The site on this Pseudanabaena nucleotidyltransferase posed a mixed chemical problem: a binder had to cover a small nonpolar patch while accommodating a lysine and exposed backbone on one side and a cluster of carboxylates on the other. Nothing was measured experimentally, and all structures and binding effects were computational predictions.

Target sequence: MTDRPIDDFLQDILREIERIERFMADITSLQQFEQDEKTTYAVIRSLELIGEAVKKIPQSARIQNPEIPWKAIAGMRDILIHHYWDADLETVWDVTQHHLEPLKAIILKLLNTSD

Starting minibinder, 91 residues: SEEIKRMFRRAGREAVKKLKKFKDPKAKEYVKDMEEAMKKPPKIFMYQFMDGLLSILLLPKGRGDPERQEVMRVARKYYRKLMELIERLKQ

The two are predicted to dock like this:
């Protein structure tokens, strides 16, 4: 067992972001996304997992990376798991289009420096 | 650029002014966060402000709740505008 449990959460986040990238690979518009229920379910599930794991990232890392919407991302699990039927799919779309790649870059940086 | 940062601050003040009128308690929490963000240096301000808007947009849409729906509509309008400004700064 590693002495660095944060790496497990970082790898969980990375894995789920990469899953979303694959789910979205052929989706090129909000309308296409909204009409693809299988993909929206999969993306929302991955966002729930990301939101839970992000809560484990230390505050020091969050302060150093202010371009990430940490509060919004950390809150996704609590909102999406209980209110899936009332989720705003345009907002889910916006997260996938604007906020996951910057997060991925920081996760990769943290994994590299935790050696 | 300094012009984009000035445009962001102006639009941000307008967004807070409109959103503060609502009584929705979850929206009020995030609007307070957005007001606090406006007191910070420009780069931190812009990203923390957008965090607040995105947090509002992640709330349930509020089927059967006209006030929540209007909160979401206003937040969406300013999210689009301000996200465009952030994207221009990255170029």
């Amino acid at each position: 067992m590693t002495d660095r449990p944060i790496d497990d959460f970082l790898q969980d986040i990375l894995r789920e972001i990469e899953r979303i990238e694959r789910f979205m690979a052929d989706i090129t518009s909000l309308q296409q996304f909204e009409q693809d229920e299988k993909t929206t379910y999969a993306v929302i599930r991955s966002l729930e997992l990301i939101g839970e794991a992000v809560k484990k990232i230390p505050q020091s890392a969050r302060i150093q990376n202010p371009e990430i919407p940490w509060k919004a991302i950390a809150g996704m699990r609590d909102i999406l798991i209980h209110h899936y039927w009332d989720a705003d799919l345009e907002t889910v779309w916006d997260v996938t289009q604007h906020h996951l790649e910057p997060l991925k870059a920081i996760i990769l940086k943290l994994l590299n420096t935790s050696d | 650029s300094e012009e984009i940062k000035r445009m962001f601050r102006r639009a941000g003040r307008e967004a807070v002014k409109k959103l503060k009128k609502f009584k929705d308690p979850k929206a009020k929490e995030y609007v307070k966060d957005m007001e606090e963000a406006m007191k910070k240096p420009p780069k931190i301000f812009m990203y923390q402000f957008m965090d607040g808007l995105l947090s509002i947009l992640l709330l349930p849409k509020g089927r059967g709740d006209p006030e929540r729906q209007e909160v979401m509509r206003v937040a969406r309008k300013y999210y689009r505008k301000l996200m465009e400004l952030i994207e221009r700064l990255k170029q």

The binder laid helix 3 across the nonpolar patch, ran the following loop past target Asp86, and faced the acidic cluster with helix 4. This design served as the first lead.

Step 1 made Tyr47→His, Ser55→Asp, Leu57→Gln and Leu58→Phe in helix 3, and came out far behind the current lead in the prediction. Binder Tyr47 had rested on target Pro66 and Glu67, while the other three had together covered target Ala72, Met76 and Thr91. No reliable pose emerged. Added polarity and bulk probably suited this patch poorly.

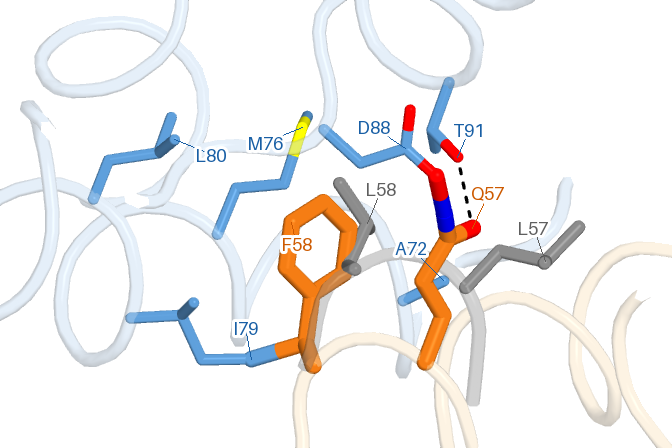
Leu58→Phe and Leu57→Gln near target Ala72, Met76 and Thr91, with old side chains gray, new ones orange and target residues blue. Throughout, dashed lines are the polar contacts of just the one model drawn; the description keeps to bonds found in a majority of the models.

Step 2 combined Tyr47→Met, Asp51→Tyr, Pro60→His and Met83→Leu, and underperformed badly in silico. Binder Asp51, on helix 3, had hydrogen-bonded to the backbone of target Trp70, Lys71 and Ala72, at the start of a helix, where a carboxylate is often well accommodated. Tyrosine could hardly copy that arrangement, but without a dependable pose its effect could not be separated from the others.

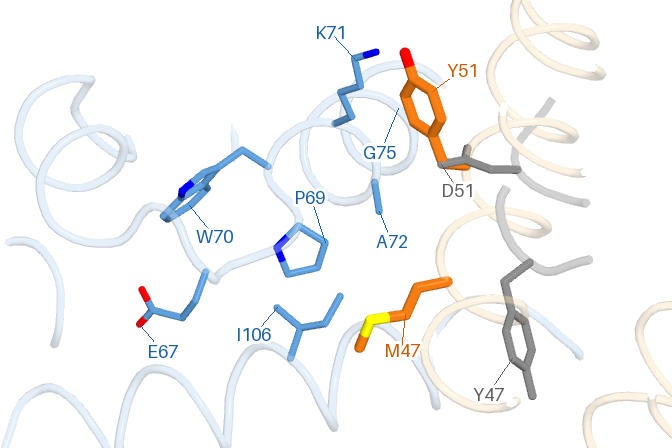
Asp51→Tyr and Tyr47→Met beside target Glu67, Pro69, Trp70, Lys71 and Ala72.

With Asp51→Glu, Leu58→Gln, Gly62→His and Arg76→Asp, step 3 fell far behind in the prediction. Binder Arg76, on helix 4, had formed salt bridges with target Asp88, Glu90 and Asp94. An aspartate there would be expected to repel those acids, one plausible reason the complex could no longer be modelled with confidence.

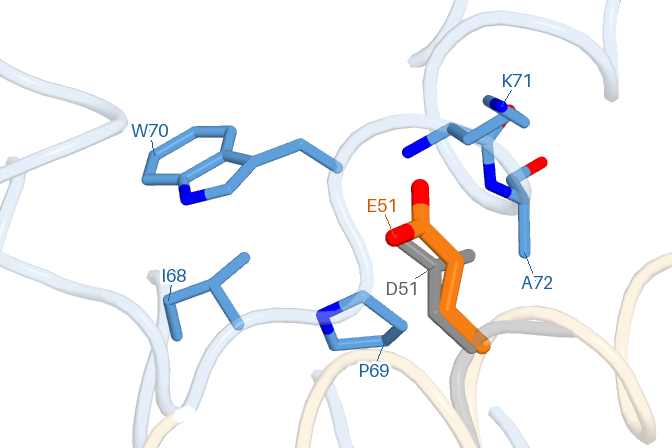
Asp51→Glu laid onto the earlier design's pose, near target Trp70, Lys71 and Ala72.

Step 4 introduced two amides, Asp51→Asn and Arg76→Gln, and underperformed by a wide margin in silico. Binder Asn51 kept the backbone hydrogen bond to target Ala72 but lost those to Trp70 and Lys71. Binder Gln76 only grazed target Asp88. The thinner contacts suggested that charge mattered at one or both positions, beyond polarity alone.

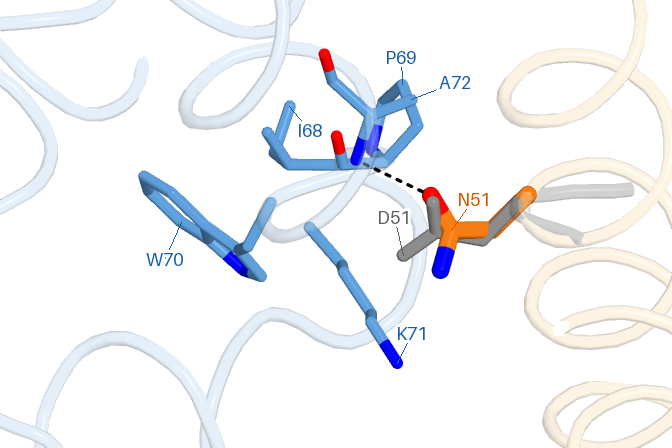
Asp51→Asn beside target Pro69, Trp70, Lys71 and Ala72.

Step 5 paired Phe8→Leu with Met83→Arg and came out ahead in the prediction. On binder helix 4, Met83 had simply leaned on target His98. Arg83 kept that contact and added a hydrogen bond to it and a salt bridge to target Asp94, while binder Arg63 newly paired with target Asp86. Better charge matching was the likely explanation, although position 8, in helix 1 and without lasting target contact, was not tested separately. Both mutations were carried forward in the new lead.

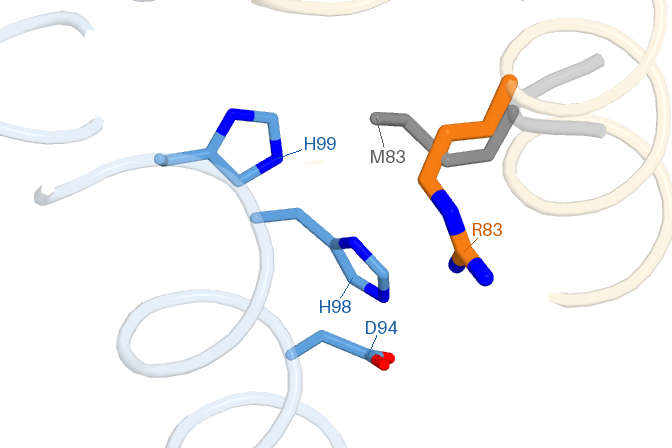
Met83→Arg with target Asp94, His98 and His99.

Leu58→Met and Tyr79→His, in step 6, underperformed the current lead in silico. Binder Met58 still met target Met76 and Thr91 but no longer Ala72. On binder helix 4, His79 lost the tyrosine's hydrogen bond to target His99 and scarcely reached Asp94. Other contacts also lapsed, including binder Arg76's bridge to target Asp94, suggesting a generally looser fit.

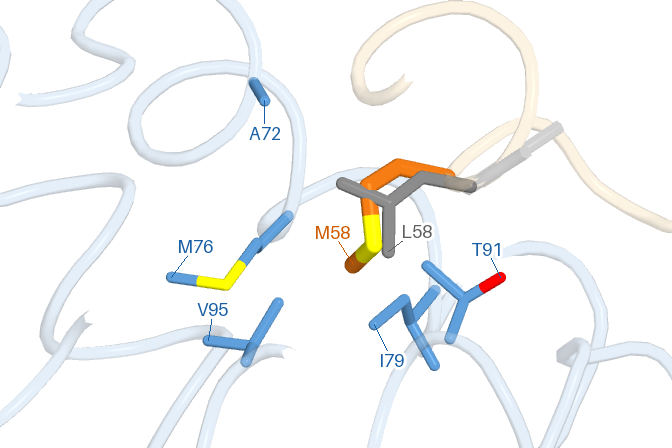
Leu58→Met among target Ala72, Met76 and Thr91.

Step 7 brought Leu54→Gln, Leu59→Met, Pro60→Leu and Arg80→His, and landed far behind in the prediction. Binder Leu54 had nestled among target Pro69, Ala72, Val95 and His99, and binder Arg80 had paired with target Glu90. The new placement was uncertain, but burying an amide and giving up a salt bridge were both plausible costs.

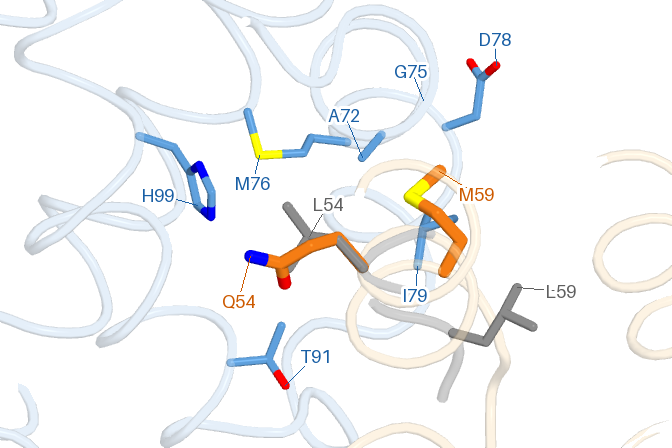
Leu54→Gln and Leu59→Met laid onto the earlier pose, near target Ala72, Met76, Ile79 and His99.

In step 8, Leu57→His, Leu58→Asp, Arg63→Lys and Tyr79→Phe underperformed severely in silico, yielding no trustworthy pose. The set put a carboxylate where binder Leu58 had covered target Ala72 and Met76, probably at a high cost in lost hydration. It also removed the hydroxyl with which binder Tyr79 could bond to target His99.

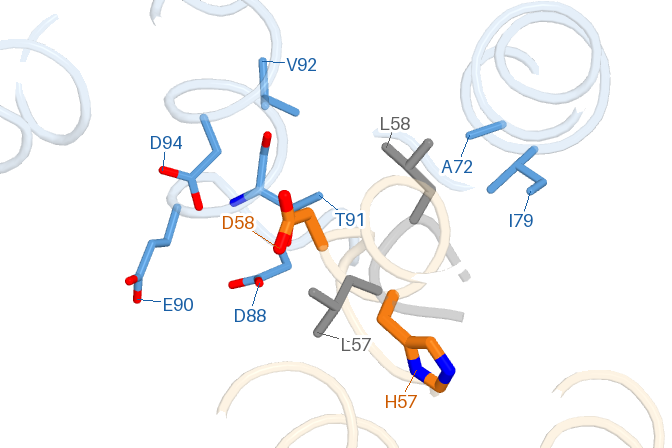
Leu58→Asp and Leu57→His overlaid on the earlier pose, with target Ala72, Asp88 and Thr91.

Step 9 tried Leu54→Phe and Arg76→Ile, which came out far behind in the prediction. Isoleucine offered the target's acidic cluster no countercharge, and phenylalanine may have been too bulky for the space by target Pro69 and Val95. No credible complex was available to distinguish these explanations.

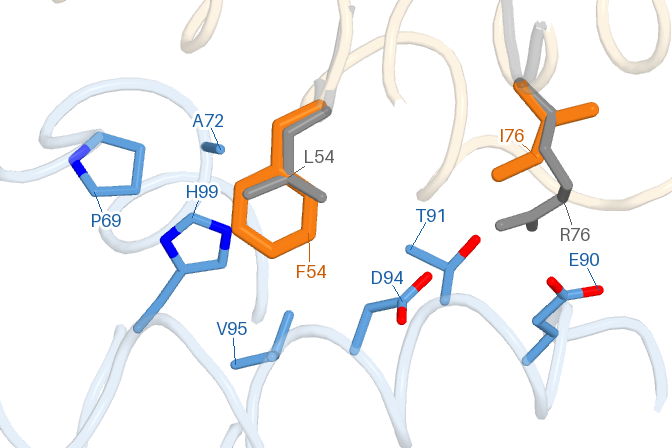
Leu54→Phe and Arg76→Ile laid onto the earlier pose, near target Pro69, Glu90, Asp94 and Val95.

The helix 3 mutations Tyr47→Phe and Met50→Trp left step 10 behind the current lead in the prediction. Binder Phe47 still lay against target Pro66 and Glu67, and binder Trp50, like the methionine, touched target His99, so local contacts did not explain the result. Changes along binder helix 4 may have contributed: Tyr79 gained a hydrogen bond to target Asp94, but Arg76 lost its bridge to that residue and Arg83 its hydrogen bond to target His98.

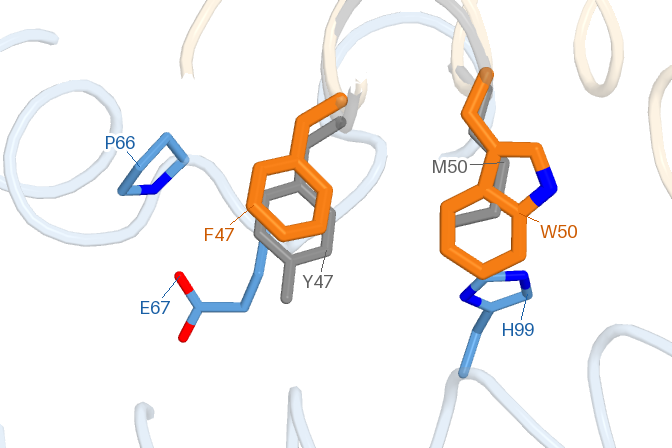
Tyr47→Phe and Met50→Trp with target Pro66, Glu67 and His99.

Step 11, carrying Tyr47→Lys, Leu54→Glu, Leu57→Ile and Leu59→Phe, greatly underperformed in silico. Charged groups replaced two packing residues of binder helix 3, and the binder could not be placed reliably. Glutamate in the largely nonpolar space by target Pro69, Ala72 and Val95 seemed a likely liability.

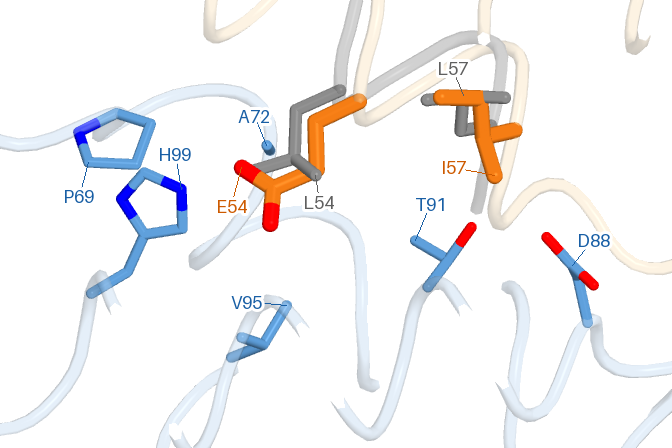
Leu54→Glu and Leu57→Ile overlaid on the earlier pose, with target Pro69, Ala72, Thr91 and Val95.

Asp51→Tyr and Arg76→Ala put step 12 far behind in the prediction. Binder Tyr51 packed against target Pro69, Ala72, Ile73 and His99 and hydrogen-bonded to the His99 backbone, but the aspartate's backbone bonds were gone. Binder Ala76 made no persistent contact. The pose shifted, and binder Leu54 left target Pro69 and Ala72. The new packing apparently could not repay these losses.

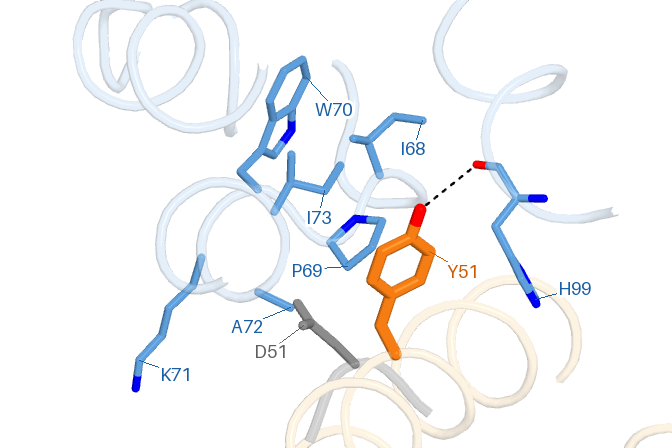
Asp51→Tyr among target Pro69, Ala72, Ile73 and His99.

Step 13 combined Met50→Ser, Gly52→Asn, Ser55→Ala and Arg80→Tyr, and outperformed the current lead in silico. On binder helix 3, Asn52 packed and hydrogen-bonded with target Lys71, where glycine had made no lasting contact. Binder Ala55 stayed against target Ala72 without the serine's hydrogen bond, and binder Tyr80 replaced a salt bridge to target Glu90 with a hydrogen bond. Binder Tyr79 also gained a bond to target Asp94.

These gains may have outweighed the contacts lost from binder positions 50, 59 and 76 to target His99, Ile79 and Asp94, respectively. No single mutation could be credited, and all four passed into the new lead.

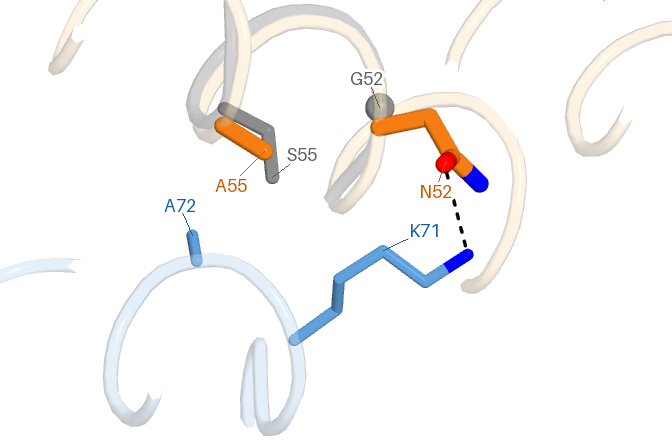
Ser55→Ala and Gly52→Asn beside target Lys71 and Ala72.

With Leu54→Val and Arg76→Glu, step 14 came out far behind the current lead in the prediction and gave no settled pose. Valine probably reached less well toward target Pro69, Ala72 and His99, while glutamate reversed the charge that had paired with target Asp88 and Glu90.

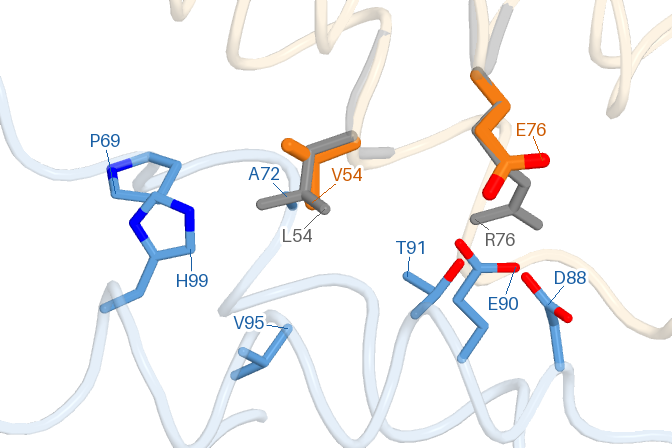
Leu54→Val and Arg76→Glu laid onto the earlier pose, near target Pro69, Ala72, Asp88 and Glu90.

Step 15 made Asp51→Arg, Ala55→Gly, Lys61→Leu and Tyr80→Phe, and underperformed heavily in silico. Arginine was presumably ill suited to the backbone site beside the target's positive Lys71, glycine could have loosened binder helix 3, and phenylalanine lacked the hydroxyl for target Glu90. The modelled complex was too uncertain to check these ideas.

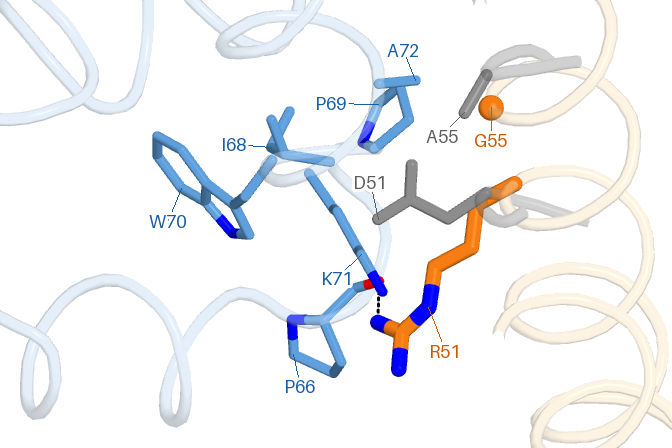
Asp51→Arg and Ala55→Gly near target Pro69, Trp70, Lys71 and Ala72.

In step 16, Lys26→Gln, Asp33→Pro, Lys61→Gln and Tyr80→Gln came out behind in the prediction. Binder position 26 remained without stable target contact, and Gln61, in the loop, preserved the main-chain hydrogen bond with target Asp86. The cost more likely arose in binder helix 2, where Pro33 gave up the salt bridge to target Lys71, or in helix 4, where Gln80 hardly reached target Glu90 and Arg83 lost its bridge to target Asp94.

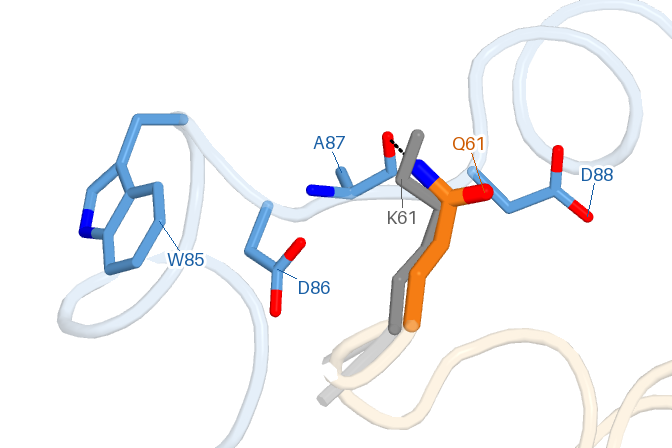
Lys61→Gln with target Trp85, Asp86, Ala87 and Asp88.

Step 17 paired Asp33→Leu with Arg76→Lys and finished about level in silico, so the current lead stayed. Binder Leu33 traded a salt bridge for packing against target Lys71, which also lost its hydrogen bond to binder Asn52. Binder Lys76 dropped the hydrogen bond to target Thr91 but kept the bridges to Asp88 and Glu90, suggesting that positive charge was the main requirement there.

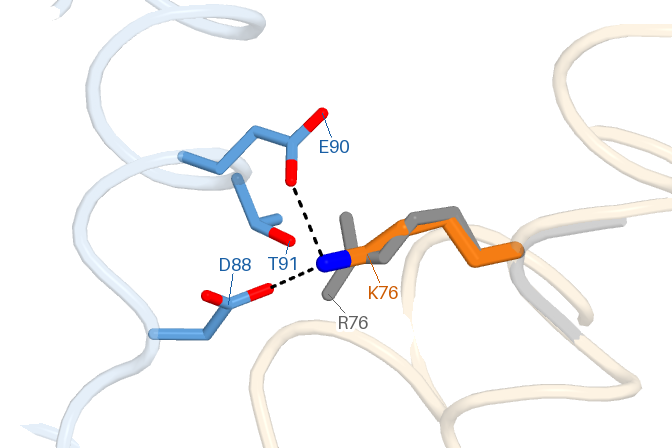
Arg76→Lys with target Asp88, Glu90 and Thr91.

Leu54→Phe, Leu57→Phe, Leu58→Val and Arg76→Leu sent step 18 far behind in the prediction, with no convincing pose. The helix 3 positions stayed nonpolar but changed shape, possibly spoiling their fit around target Ala72 and Thr91. The loss of positive charge at binder position 76 could equally have been responsible.

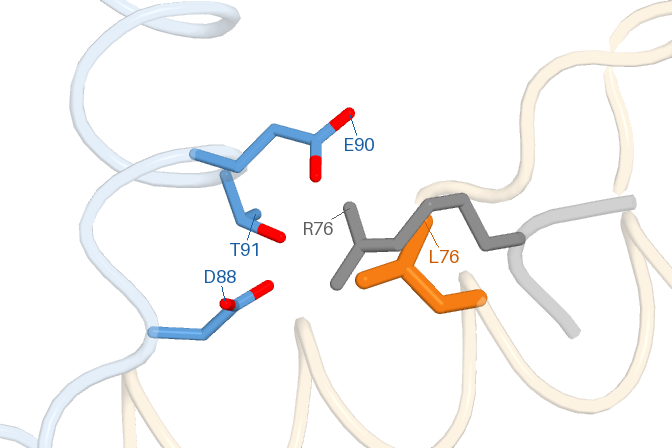
Arg76→Leu overlaid on the earlier pose, near target Asp88, Glu90 and Thr91.

The best design overall was the lead from step 13, carrying Phe8→Leu, Met50→Ser, Gly52→Asn, Ser55→Ala, Arg80→Tyr and Met83→Arg. It outperformed the starting design in silico, and its interface was predicted with confidence.

Final sequence: SEEIKRMLRRAGREAVKKLKKFKDPKAKEYVKDMEEAMKKPPKIFMYQFSDNLLAILLLPKGRGDPERQEVMRVARKYYYKLRELIERLKQ

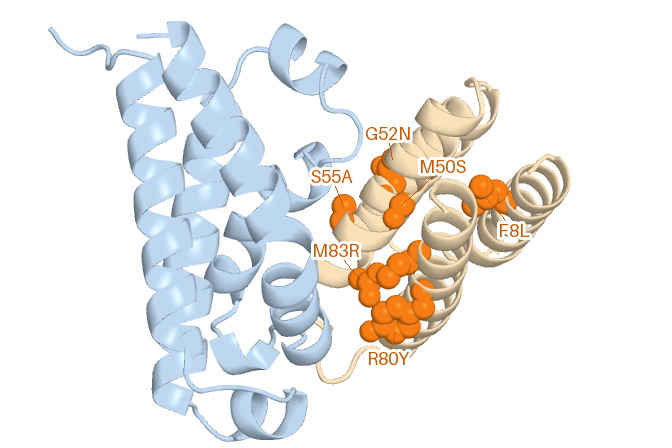
The whole final complex, with the target pale blue, the binder pale orange and side chains that differ from the start as orange spheres.

For this target, the predictions favored a nonpolar center held between two charged anchors. Binder leucines 54, 57 and 58 formed the center, over target Pro69, Ala72, Met76 and Thr91. On one side, binder Asp51 offered a short carboxylate to the target backbone from Trp70 to Ala72. On the other, a positive residue at binder position 76, arginine or apparently lysine, met target Asp88 and Glu90.

Around that core, the favored binder placed Tyr47 on target Pro66 and Glu67, Asn52 by target Lys71, a small residue at 55 against target Ala72, and the backbone of loop residue 61 against target Asp86. Its Tyr79, Tyr80 and Arg83 supplied hydrogen bonds and charge to target Glu90, Asp94, His98 and His99.

The predictions disfavored designs that replaced binder Asp51, neutralized or reversed the charge at 76, or exchanged the central leucines for polar or differently shaped side chains. Because every step changed several residues, these preferences were inferred from recurring patterns and were not established for any mutation alone.